Engineering an antibody Fv against a TfoX C-terminal domain protein

An aspartate in a loop, set beside helices rich in arginine, is the most distinctive residue of this site. It belongs to a TfoX C-terminal domain-containing protein from Alphaproteobacteria, and the sequence used may be just one domain of that protein. Every structure and outcome below is computed, and none has been tested experimentally.

Target sequence: MTDAPPQPDSNSLHALPGLGPKTIGWLAEIGVTNADALRALGAVEAYRRLRMTSPQRVSRNALWALHAALLGIPWTSLDAATKASLLAELDPVPQQTLRNQR

Starting Fv: VH: QVQLVQSGAEVKKPGASVKVSCKASGYTFTYYFLHWVRQAPGQGLEWMGRIMPFYGTTKYAPRLQDRVTMTRDTSTSTVYMELSSLRSEDTAVYYCARENLSSGGSLAYWGQGTTVTVSS VL: DVVMTQSPLSLPVTLGQPASISCKSSQSLLNSDGFDLLNWFQQRPGQSPRRLIYEVSNRDSGVPDRFSGSGSGTDFTLKISRVEAEDVGVYYCMQNLQDVWTFGQGTRLEIK

This is the structural model for those sequences.
Amino acid sequence: MTDAPPQPDSNSLHALPGLGPKTIGWLAEIGVTNADALRALGAVEAYRRLRMTSPQRVSRNALWALHAALLGIPWTSLDAATKASLLAELDPVPQQTLRNQR
Amino acid sequence: QVQLVQSGAEVKKPGASVKVSCKASGYTFTYYFLHWVRQAPGQGLEWMGRIMPFYGTTKYAPRLQDRVTMTRDTSTSTVYMELSSLRSEDTAVYYCARENLSSGGSLAYWGQGTTVTVSS
Amino acid sequence: DVVMTQSPLSLPVTLGQPASISCKSSQSLLNSDGFDLLNWFQQRPGQSPRRLIYEVSNRDSGVPDRFSGSGSGTDFTLKISRVEAEDVGVYYCMQNLQDVWTFGQGTRLEIK
């Protein structure tokens, strides 16, 4: 048995595909400094937090990029149905009947 | 059902201050910016500023920034707008309004308005 | 600040006829995603403003399909295909691209 070769920090945000330096810097500003923190928060919540600090600099492409990064795929691969689902999650319709039953 | 319910009408003297409240319900209060927009009698709409309830951070219209303060109380889901050094031209209906994130981030929900009258 | 200029400011219209309102911005409203951040609001007499259209052409839920928006860059138009009595009110365009949001002066639509 040999020691594994040195590996990139798999918990680094830089290990996630499609996150550029700007987005990683913005995530750090909201306290998301590693991949586990981003996974725990989720893409939609992370996007909300990014908009909360500076809504004019954060575009809808950032939502796509965050979601795709957590899936390990390019954000240009996201289909329209997935994008529509993400937008619906951003502004959820109250589900009073279903929530009251749970 | 998103609701924004504002405090009642106010009559003030020049030089006084007014504080208008906007109580939000039917959604997660801290997720969305709340904005204030006013309308003088017979005039158009004027954006005054916004507050992010999660952080309490604000952005004000430059013409008002020396006199306007927006605050919130997350325990009551309420935003406040305070305008100081009132003048007669501050006579207006004051609206709170909430952004939607998925629809361009503009003002999808509006309060009923609060009339503020400034007269000697 | 971005200046939003509406024309006409007063628009008398015969019931059942079309109406058209122009809104021009002093700078492009196109964001980095390729959307123009231009909105239309209606204010009926005695009521709060109501958003009709966001991102130039998307109608809000419950807005009749006789309302349509078009345009790009700095030139935008709201159209009502057949004016009804309930359409009386003031119409505002608004930009939310910049940090400071601005409205047009308003267009008062009246039935003549």
């Amino acid at each position: 048995m040999t020691d594994a070769p040195p590996q990139p920090d798999s918990n680094s945000l830089h290990a996630l595909p499609g996150l550029g330096p700007k987005t990683i810097g913005w995530l750090a500003e909201i306290g998301v400094t590693n991949a586990d923190a981003l996974r725990a928060l989720g893409a939609v919540e992370a996007y909300r937090r990014l908009r909360m600090t500076s809504p004019q600099r954060v575009s809808r492409n950032a939502l796509w990029a965050l979601h795709a990064a957590l899936l390990g795929i390019p954000w240009t691969s996201l289909d329209a149905a997935t994008k529509a689902s993400l937008l619906a999650e951003l502004d959820p319709v109250p589900q009073q009947t279903l929530r009251n039953q749970r | 059902q998103v609701q924004l319910v504002q405090s009642g009408a106010e009559v003030k003297k020049p030089g006084a201050s007014v504080k208008v409240s906007c109580k939000a319900s039917g959604y997660t209060f801290t997720y969305y910016f709340l904005h204030w927009v006013r309308q003088a009698p017979g005039q158009g709409l004027e954006w005054m500023g916004r507050i992010m309830p999660f952080y309490g951070t604000t952005k004000y219209a430059p013409r008002l920034q020396d006199r306007v303060t927006m605050t919130r109380d997350t325990s009551t889901s309420t935003v406040y707008m305070e305008l100081s050094s009132l003048r007669s031209e501050d006579t207006a209906v004051y609206y709170c309004a909430r952004e939607n994130l998925s629809s361009g981030g503009s003002l999808a929900y509006w309060g009923q308005g609060t009339t503020v009258t400034v007269s000697s | 600040d971005v200046v939003m200029t509406q024309s006409p400011l007063s628009l008398p219209v015969t019931l059942g006829q079309p109406a058209s309102i122009s809104c021009k911005s002093s700078q492009s409203l196109l964001n980095s995603d390729g959307f123009d951040l231009l909105n239309w609001f209606q204010q009926r007499p005695g009521q709060s403003p109501r958003r009709l259209i966001y991102e130039v052409s998307n109608r809000d839920s419950g807005v009749p399909d006789r309302f349509s928006g078009s345009g790009s860059g700095t030139d935008f138009t709201l159209k009502i295909s057949r004016v009804e009595a309930e359409d009386v009110g003031v119409y505002y365009c608004m930009q939310n691209l910049q940090d400071v949001w601005t409205f047009g002066q308003g267009t008062r639509l009246e039935i003549k």

Numbering runs sequentially along each chain, and binder residues are marked VH or VL. At the start, that aspartate, target D91, takes hydrogen bonds from VH Y32, VH S102 and the backbone of CDR-H3. VH F33, M52, F54 and Y55 gather around the target's own M52. VH E99 forms a salt bridge with target R51, while VL D33 hydrogen bonds to the target stretch from S59 to N61. Each mutant is made from, and compared with, the best design so far, called the baseline.

Mutant 1. With VH Y32->N, VL D33->Q and VL E55->Y, the design ranks worse. The Fv adopts a different pose, in which VH N32 lacks the tyrosine's hydrogen bonds to target L90 and D91. VL Q33 moves to target G42 and H67, and VL Y55 trades a salt bridge with target R60 for a hydrogen bond to the backbone of target A40. These new contacts apparently do not replace the old ones.

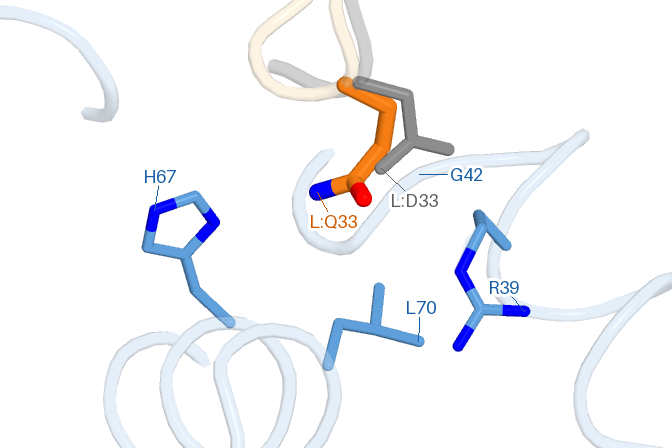
VL D33->Q is shown near target R39, G42, H67 and L70, with the old binder laid onto the new pose, the old side chain gray, the new one orange and target residues blue. Throughout, dashed lines are the polar contacts of just the one model drawn; the text counts only contacts that most of the models share.

Mutant 2. VH S103->Q, in CDR-H3, leaves predicted affinity about the same. The serine only grazes target D91, and the glutamine finds no lasting partner. VH R98 gains a salt bridge with target D91, while VH Y32, L101 and S102 lose contacts with target L90, R51 and L87, respectively. Gain and loss may cancel, and the baseline stays.

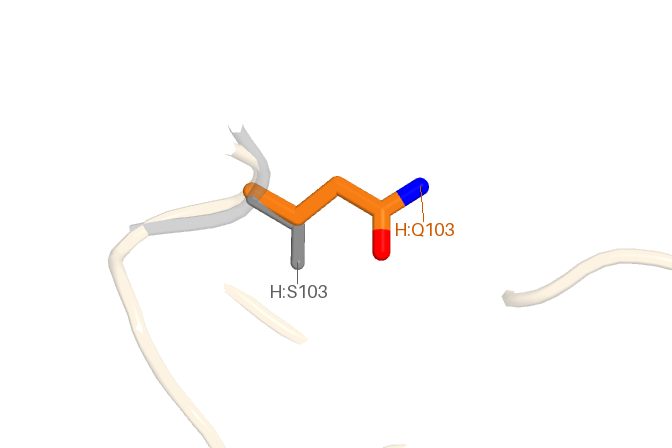
VH S103->Q is shown with no target residue close enough to draw.

Mutant 3. VH S102->D lowers predicted affinity. This CDR-H3 position keeps its backbone hydrogen bond to target D91 but loses the side-chain bond and its packing against target L87. A hydroxyl can donate a hydrogen bond to a carboxylate, whereas another carboxylate repels it. That probably outweighs the salt bridge VH R98 gains with the same aspartate.

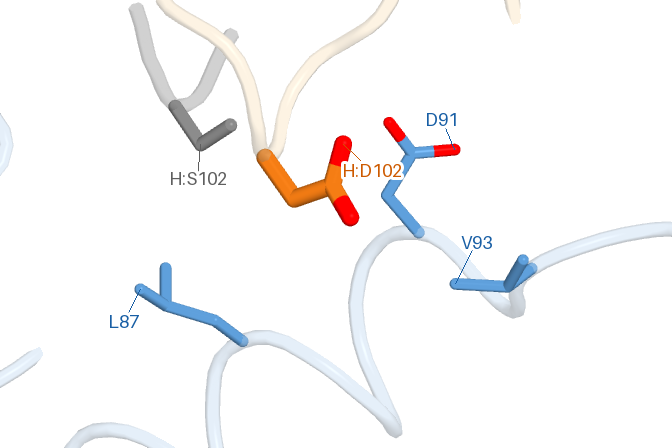
VH S102->D is shown with target L87, D91 and V93.

Mutant 4. Combining VH R50->V, M52->F and S102->R gives a design that ranks far worse. In the baseline, these positions respectively brush target P55 and Q56, rest on target M52 and bond to target D91. The mutant cannot be placed reliably on the target, so its contacts offer no explanation.

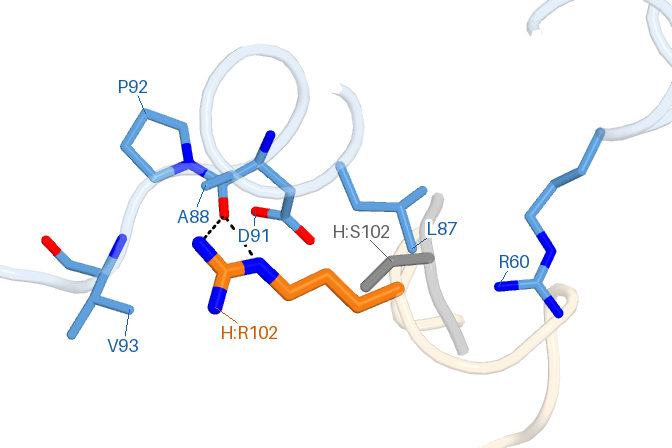
VH S102->R is shown with target R60, L87, D91 and P92.

Mutant 5. After VH Y32->K, VH S102->N and VL D33->Q, predicted affinity is far lower. VH K32 forms a salt bridge with target D91, but the hydrogen bonds from the former tyrosine and serine disappear. VL Q33 still bonds to target N61, though no longer to target S59 or R60. An opposite charge seems a poor substitute for well-placed hydrogen bonds.

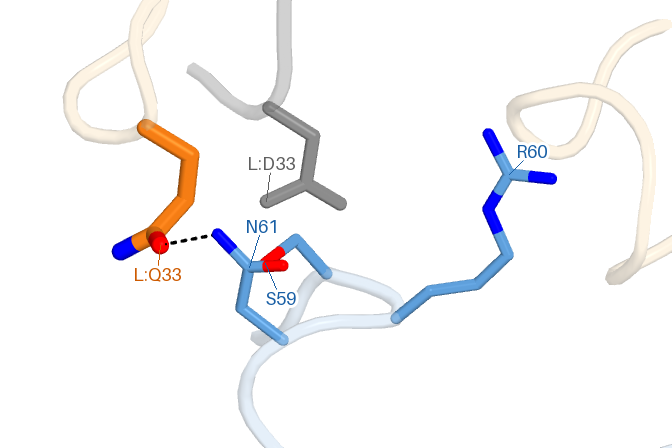
VL D33->Q is shown with target S59, R60 and N61.

Mutant 6. VH Y32->W, a single change in CDR-H1, ranks far worse. Tryptophan lies against target D91 but reproduces neither the hydrogen bond to that residue nor the one to the backbone of target L90. Since both side chains are aromatic, the result suggests that the tyrosine hydroxyl matters, although the larger ring may also fit poorly.

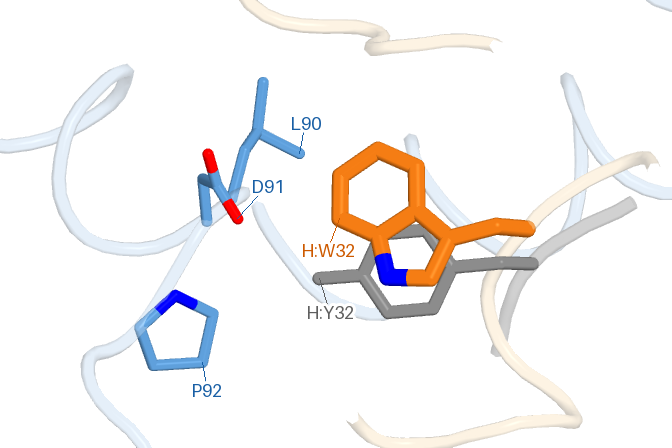
VH Y32->W is shown with target L90, D91 and P92.

Mutant 7. Together, VH M52->I, VH Y55->F and VL D33->F sharply lower predicted affinity. Both CDR-H2 residues still touch target M52, but VH F55 loses target T53. VL F33 rests against target N61 without any of the aspartate's hydrogen bonds. The lost polar contacts are a plausible cause, and new contacts from VH F33 and S102 do not compensate.

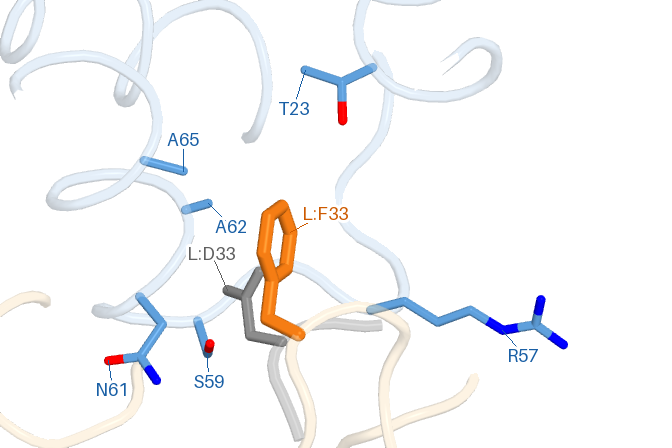
VL D33->F is shown near target R57, S59, N61 and A62, with the old binder laid onto the new pose.

Mutant 8. The pair VH Y32->A and Y55->L ranks far worse. No dependable pose emerges, so only the old contacts can be read. Alanine cannot supply the side-chain hydrogen bonds to target L90 and D91, and leucine replaces the ring that covers target M52 and T53. Separate parts of the interface may therefore weaken at once.

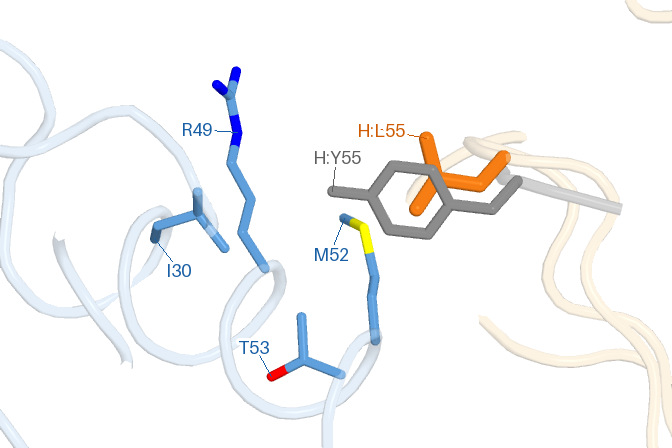
VH Y55->L is shown with target I30, R49, M52 and T53.

Mutant 9. With VH F33->A and VL D33->F, predicted affinity is lower. The alanine no longer reaches target M52 and P55. VL F33 lies along target V58, S59 and N61 and bonds to the last through its own backbone, but its ring cannot replace the aspartate's side-chain hydrogen bonds. Either loss could account for the decline.

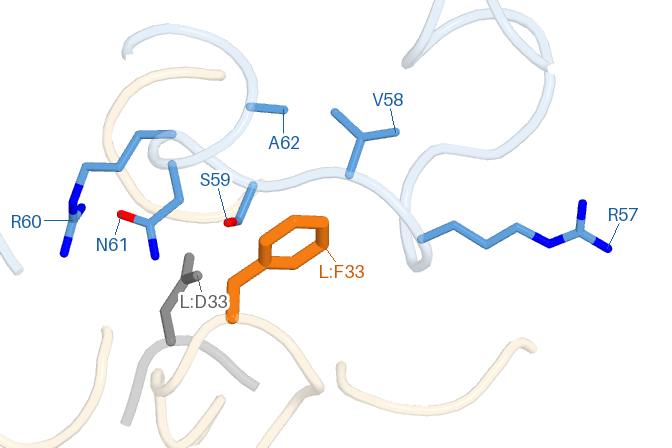
VL D33->F is shown with target V58, S59, R60 and N61.

Mutant 10. VH Y55->S, alone in CDR-H2, ranks worse. Serine retains a hydroxyl but loses the tyrosine's packing against target M52 and T53. VH Y31 picks up contact with that methionine without making good the loss, which suggests that the reach and surface of the ring are useful here.

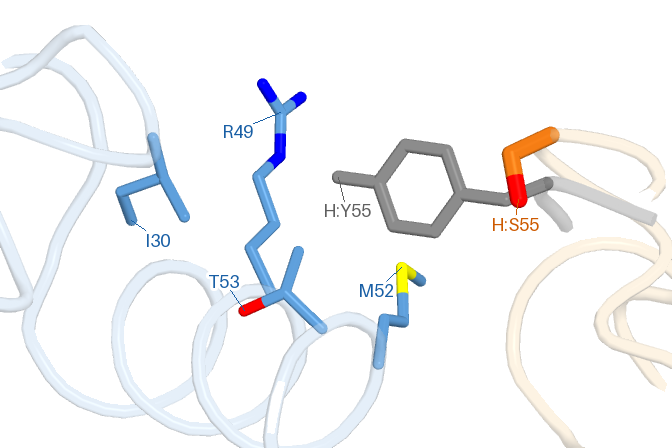
VH Y55->S is shown with target I30, R49, M52 and T53.

Mutant 11. VH G105->N and VL L37->S raise predicted affinity, and both enter the baseline. Where glycine offers no side chain, the CDR-H3 asparagine lies against target R51 and hydrogen bonds to it, as an amide oxygen readily can. VL position 37 has no stable target contact before or after. The new bond is the visible gain, but an indirect contribution from the VL change cannot be excluded.

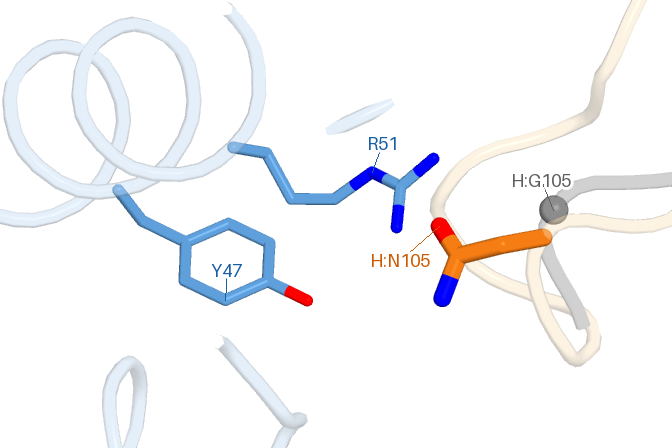
VH G105->N is shown with target Y47 and R51.

Mutant 12. Making VH F54->I and N105->W yields a design that ranks worse. Isoleucine only skims target M52, where phenylalanine sits against it. Tryptophan spreads over target R51 and S59 but gives up the hydrogen bond to the arginine. Added bulk in CDR-H3 does not appear to offset these losses.

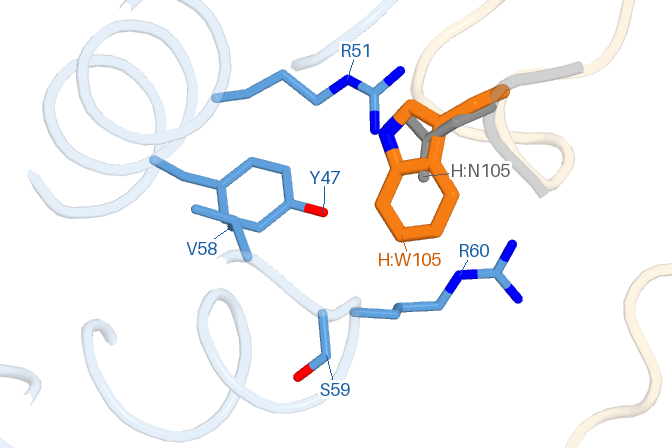
VH N105->W is shown with target Y47, R51, S59 and R60.

Mutant 13. VH N100->K ranks better and is carried forward. The asparagine scarcely reaches target D91, whereas the longer lysine lies against it. A positive charge near this carboxylate is probably favorable, although the lysine makes no salt bridge. VH N105 meanwhile loses its packing against target R51, so that contact seems dispensable.

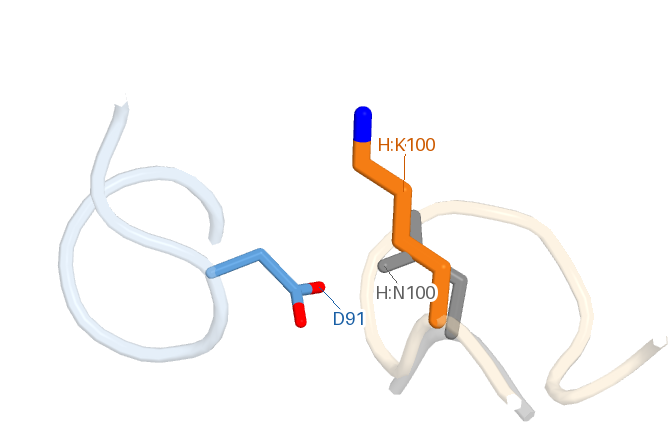
VH N100->K is shown with target D91.

Mutant 14. With VH M52->I, VH N105->Y and VL D33->F, predicted affinity falls steeply. VH I52 adds contact with target P55, and VH Y105 bonds to target Y47 while touching target R51. However, VL F33 loses the hydrogen bonds to target S59, R60 and N61, and the salt bridge that VH R98 now makes with target D91 in the baseline breaks. Extra packing again seems unable to repay lost polar contacts.

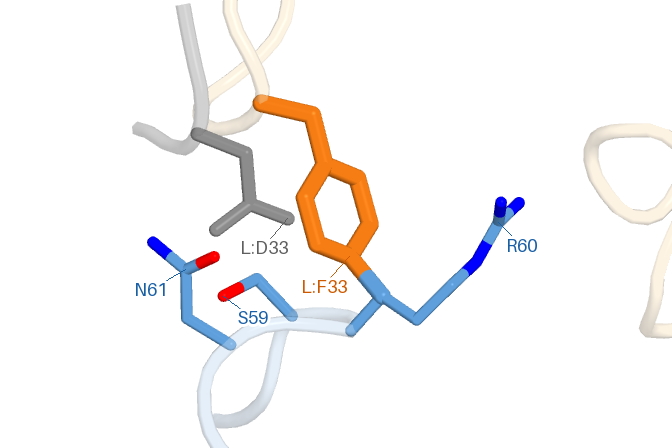
VL D33->F is shown with target S59, R60 and N61.

Mutant 15. VH Y31->W, VH M52->I and VL D36->N give higher predicted affinity, and all three join the baseline. VH W31 gives up a hydrogen bond to target E45 but spans target R48 and P92. The branched VH I52 touches target P55 as well as target M52, while VL position 36 remains without a lasting contact. Broader packing may explain the gain, though no change is tested alone. The same isoleucine appears in mutants 7 and 14, which points to its companions there as the likelier problem.

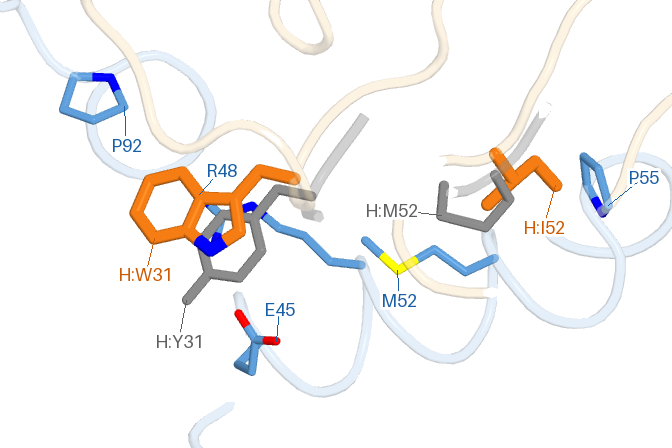
VH Y31->W and M52->I are shown with target E45, R48, M52, P55 and P92.

Mutant 16. The combination of VH F33->Q, R50->L and I52->L ranks far worse. Glutamine bonds to the backbone of target P55 but abandons the ring's packing against target R51, M52 and P55. Both leucines touch that proline, yet VH L52 leaves target M52. Uncovering the methionine is a likely cost, and VH L101 and VL D33 also lose contacts.

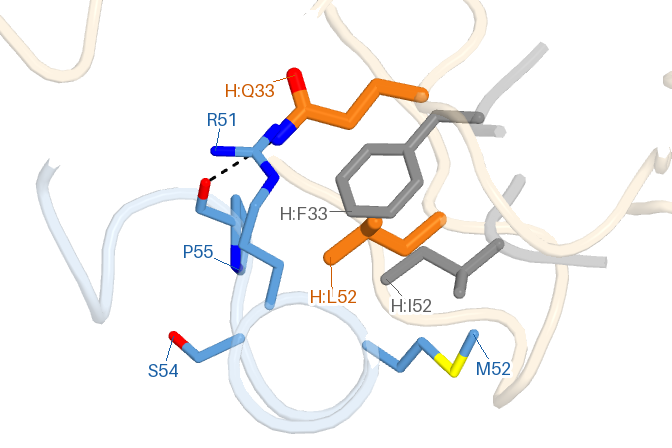
VH I52->L and F33->Q are shown with target R51, M52, S54 and P55.

Mutant 17. VH I52->Y with N105->E lowers predicted affinity. The glutamate forms salt bridges with target R57 and R60, and the tyrosine bonds to the backbone of target R48 while still touching target M52. But VH F33 loses its hold on target M52 and P55, and VL D33 loses a bond to the backbone of target N61. The new interactions may come at the price of displacing established ones.

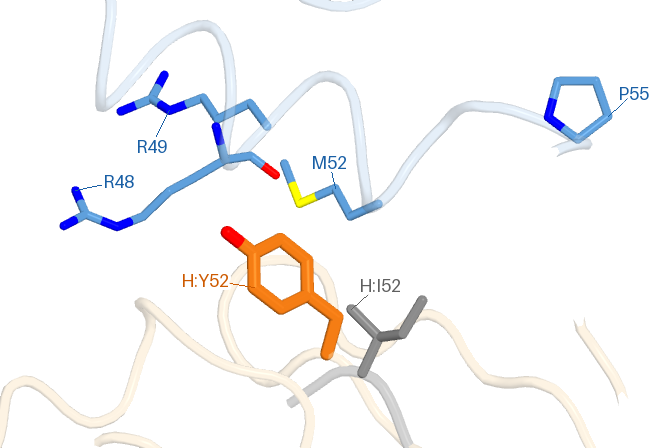
VH I52->Y is shown with target R48, R49, M52 and P55.

Mutant 18. After VH R50->I, VH Y55->E and VL D99->Y, the design ranks worse. VH position 50 has little contact to lose, and VL Y99 touches target Q56 as the aspartate does. VH E55 loses target M52 and T53, echoing the serine of mutant 10 and offering the simplest explanation. Contacts around target R60 also rearrange, with VL D33 gaining a salt bridge there but losing a hydrogen bond to target N61.

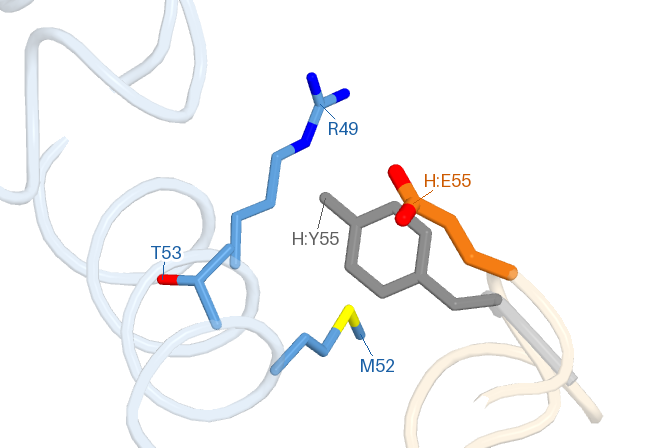
VH Y55->E is shown with target R49, M52 and T53.

The best design is mutant 15, which ranks far better than the start and has a confidently predicted interface. It carries VH Y31->W, M52->I, N100->K and G105->N, together with VL D36->N and L37->S.

Final Fv: VH: QVQLVQSGAEVKKPGASVKVSCKASGYTFTWYFLHWVRQAPGQGLEWMGRIIPFYGTTKYAPRLQDRVTMTRDTSTSTVYMELSSLRSEDTAVYYCAREKLSSGNSLAYWGQGTTVTVSS VL: DVVMTQSPLSLPVTLGQPASISCKSSQSLLNSDGFNSLNWFQQRPGQSPRRLIYEVSNRDSGVPDRFSGSGSGTDFTLKISRVEAEDVGVYYCMQNLQDVWTFGQGTRLEIK

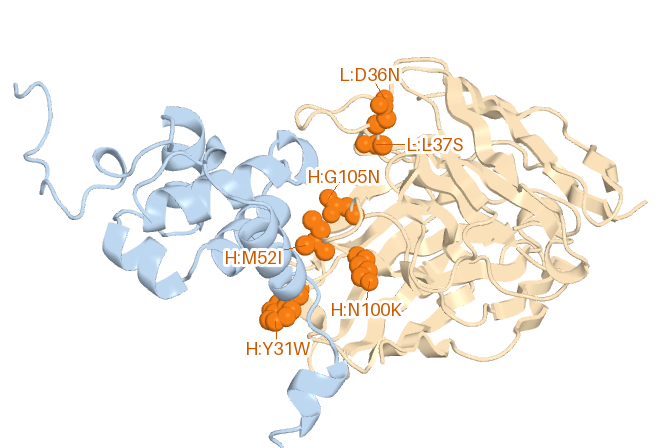
The whole final complex is shown with the target pale blue, the binder pale orange and the side chains that differ from the start as orange spheres.

The predictions favor a binder that surrounds target D91 with hydrogen bond donors and positive charge: tyrosine at VH 32, serine at VH 102, arginine at VH 98 and lysine at VH 100. Nearby, VH L101 packs against target R51 and L90, and VH E99 pairs with that arginine. Around target M52 and P55, they favor aromatic rings at VH 33, 54 and 55 with isoleucine at VH 52, while tryptophan at VH 31 extends the packing to target R48 and P92. Target S59 to N61 appears best served by a short hydrogen-bonding aspartate at VL 33, although that position is only ever changed alongside others. The predictions argue against an acid at VH 102, replacing the tyrosine at VH 32, stripping rings from around target M52, and gaining new contacts at the expense of these established ones.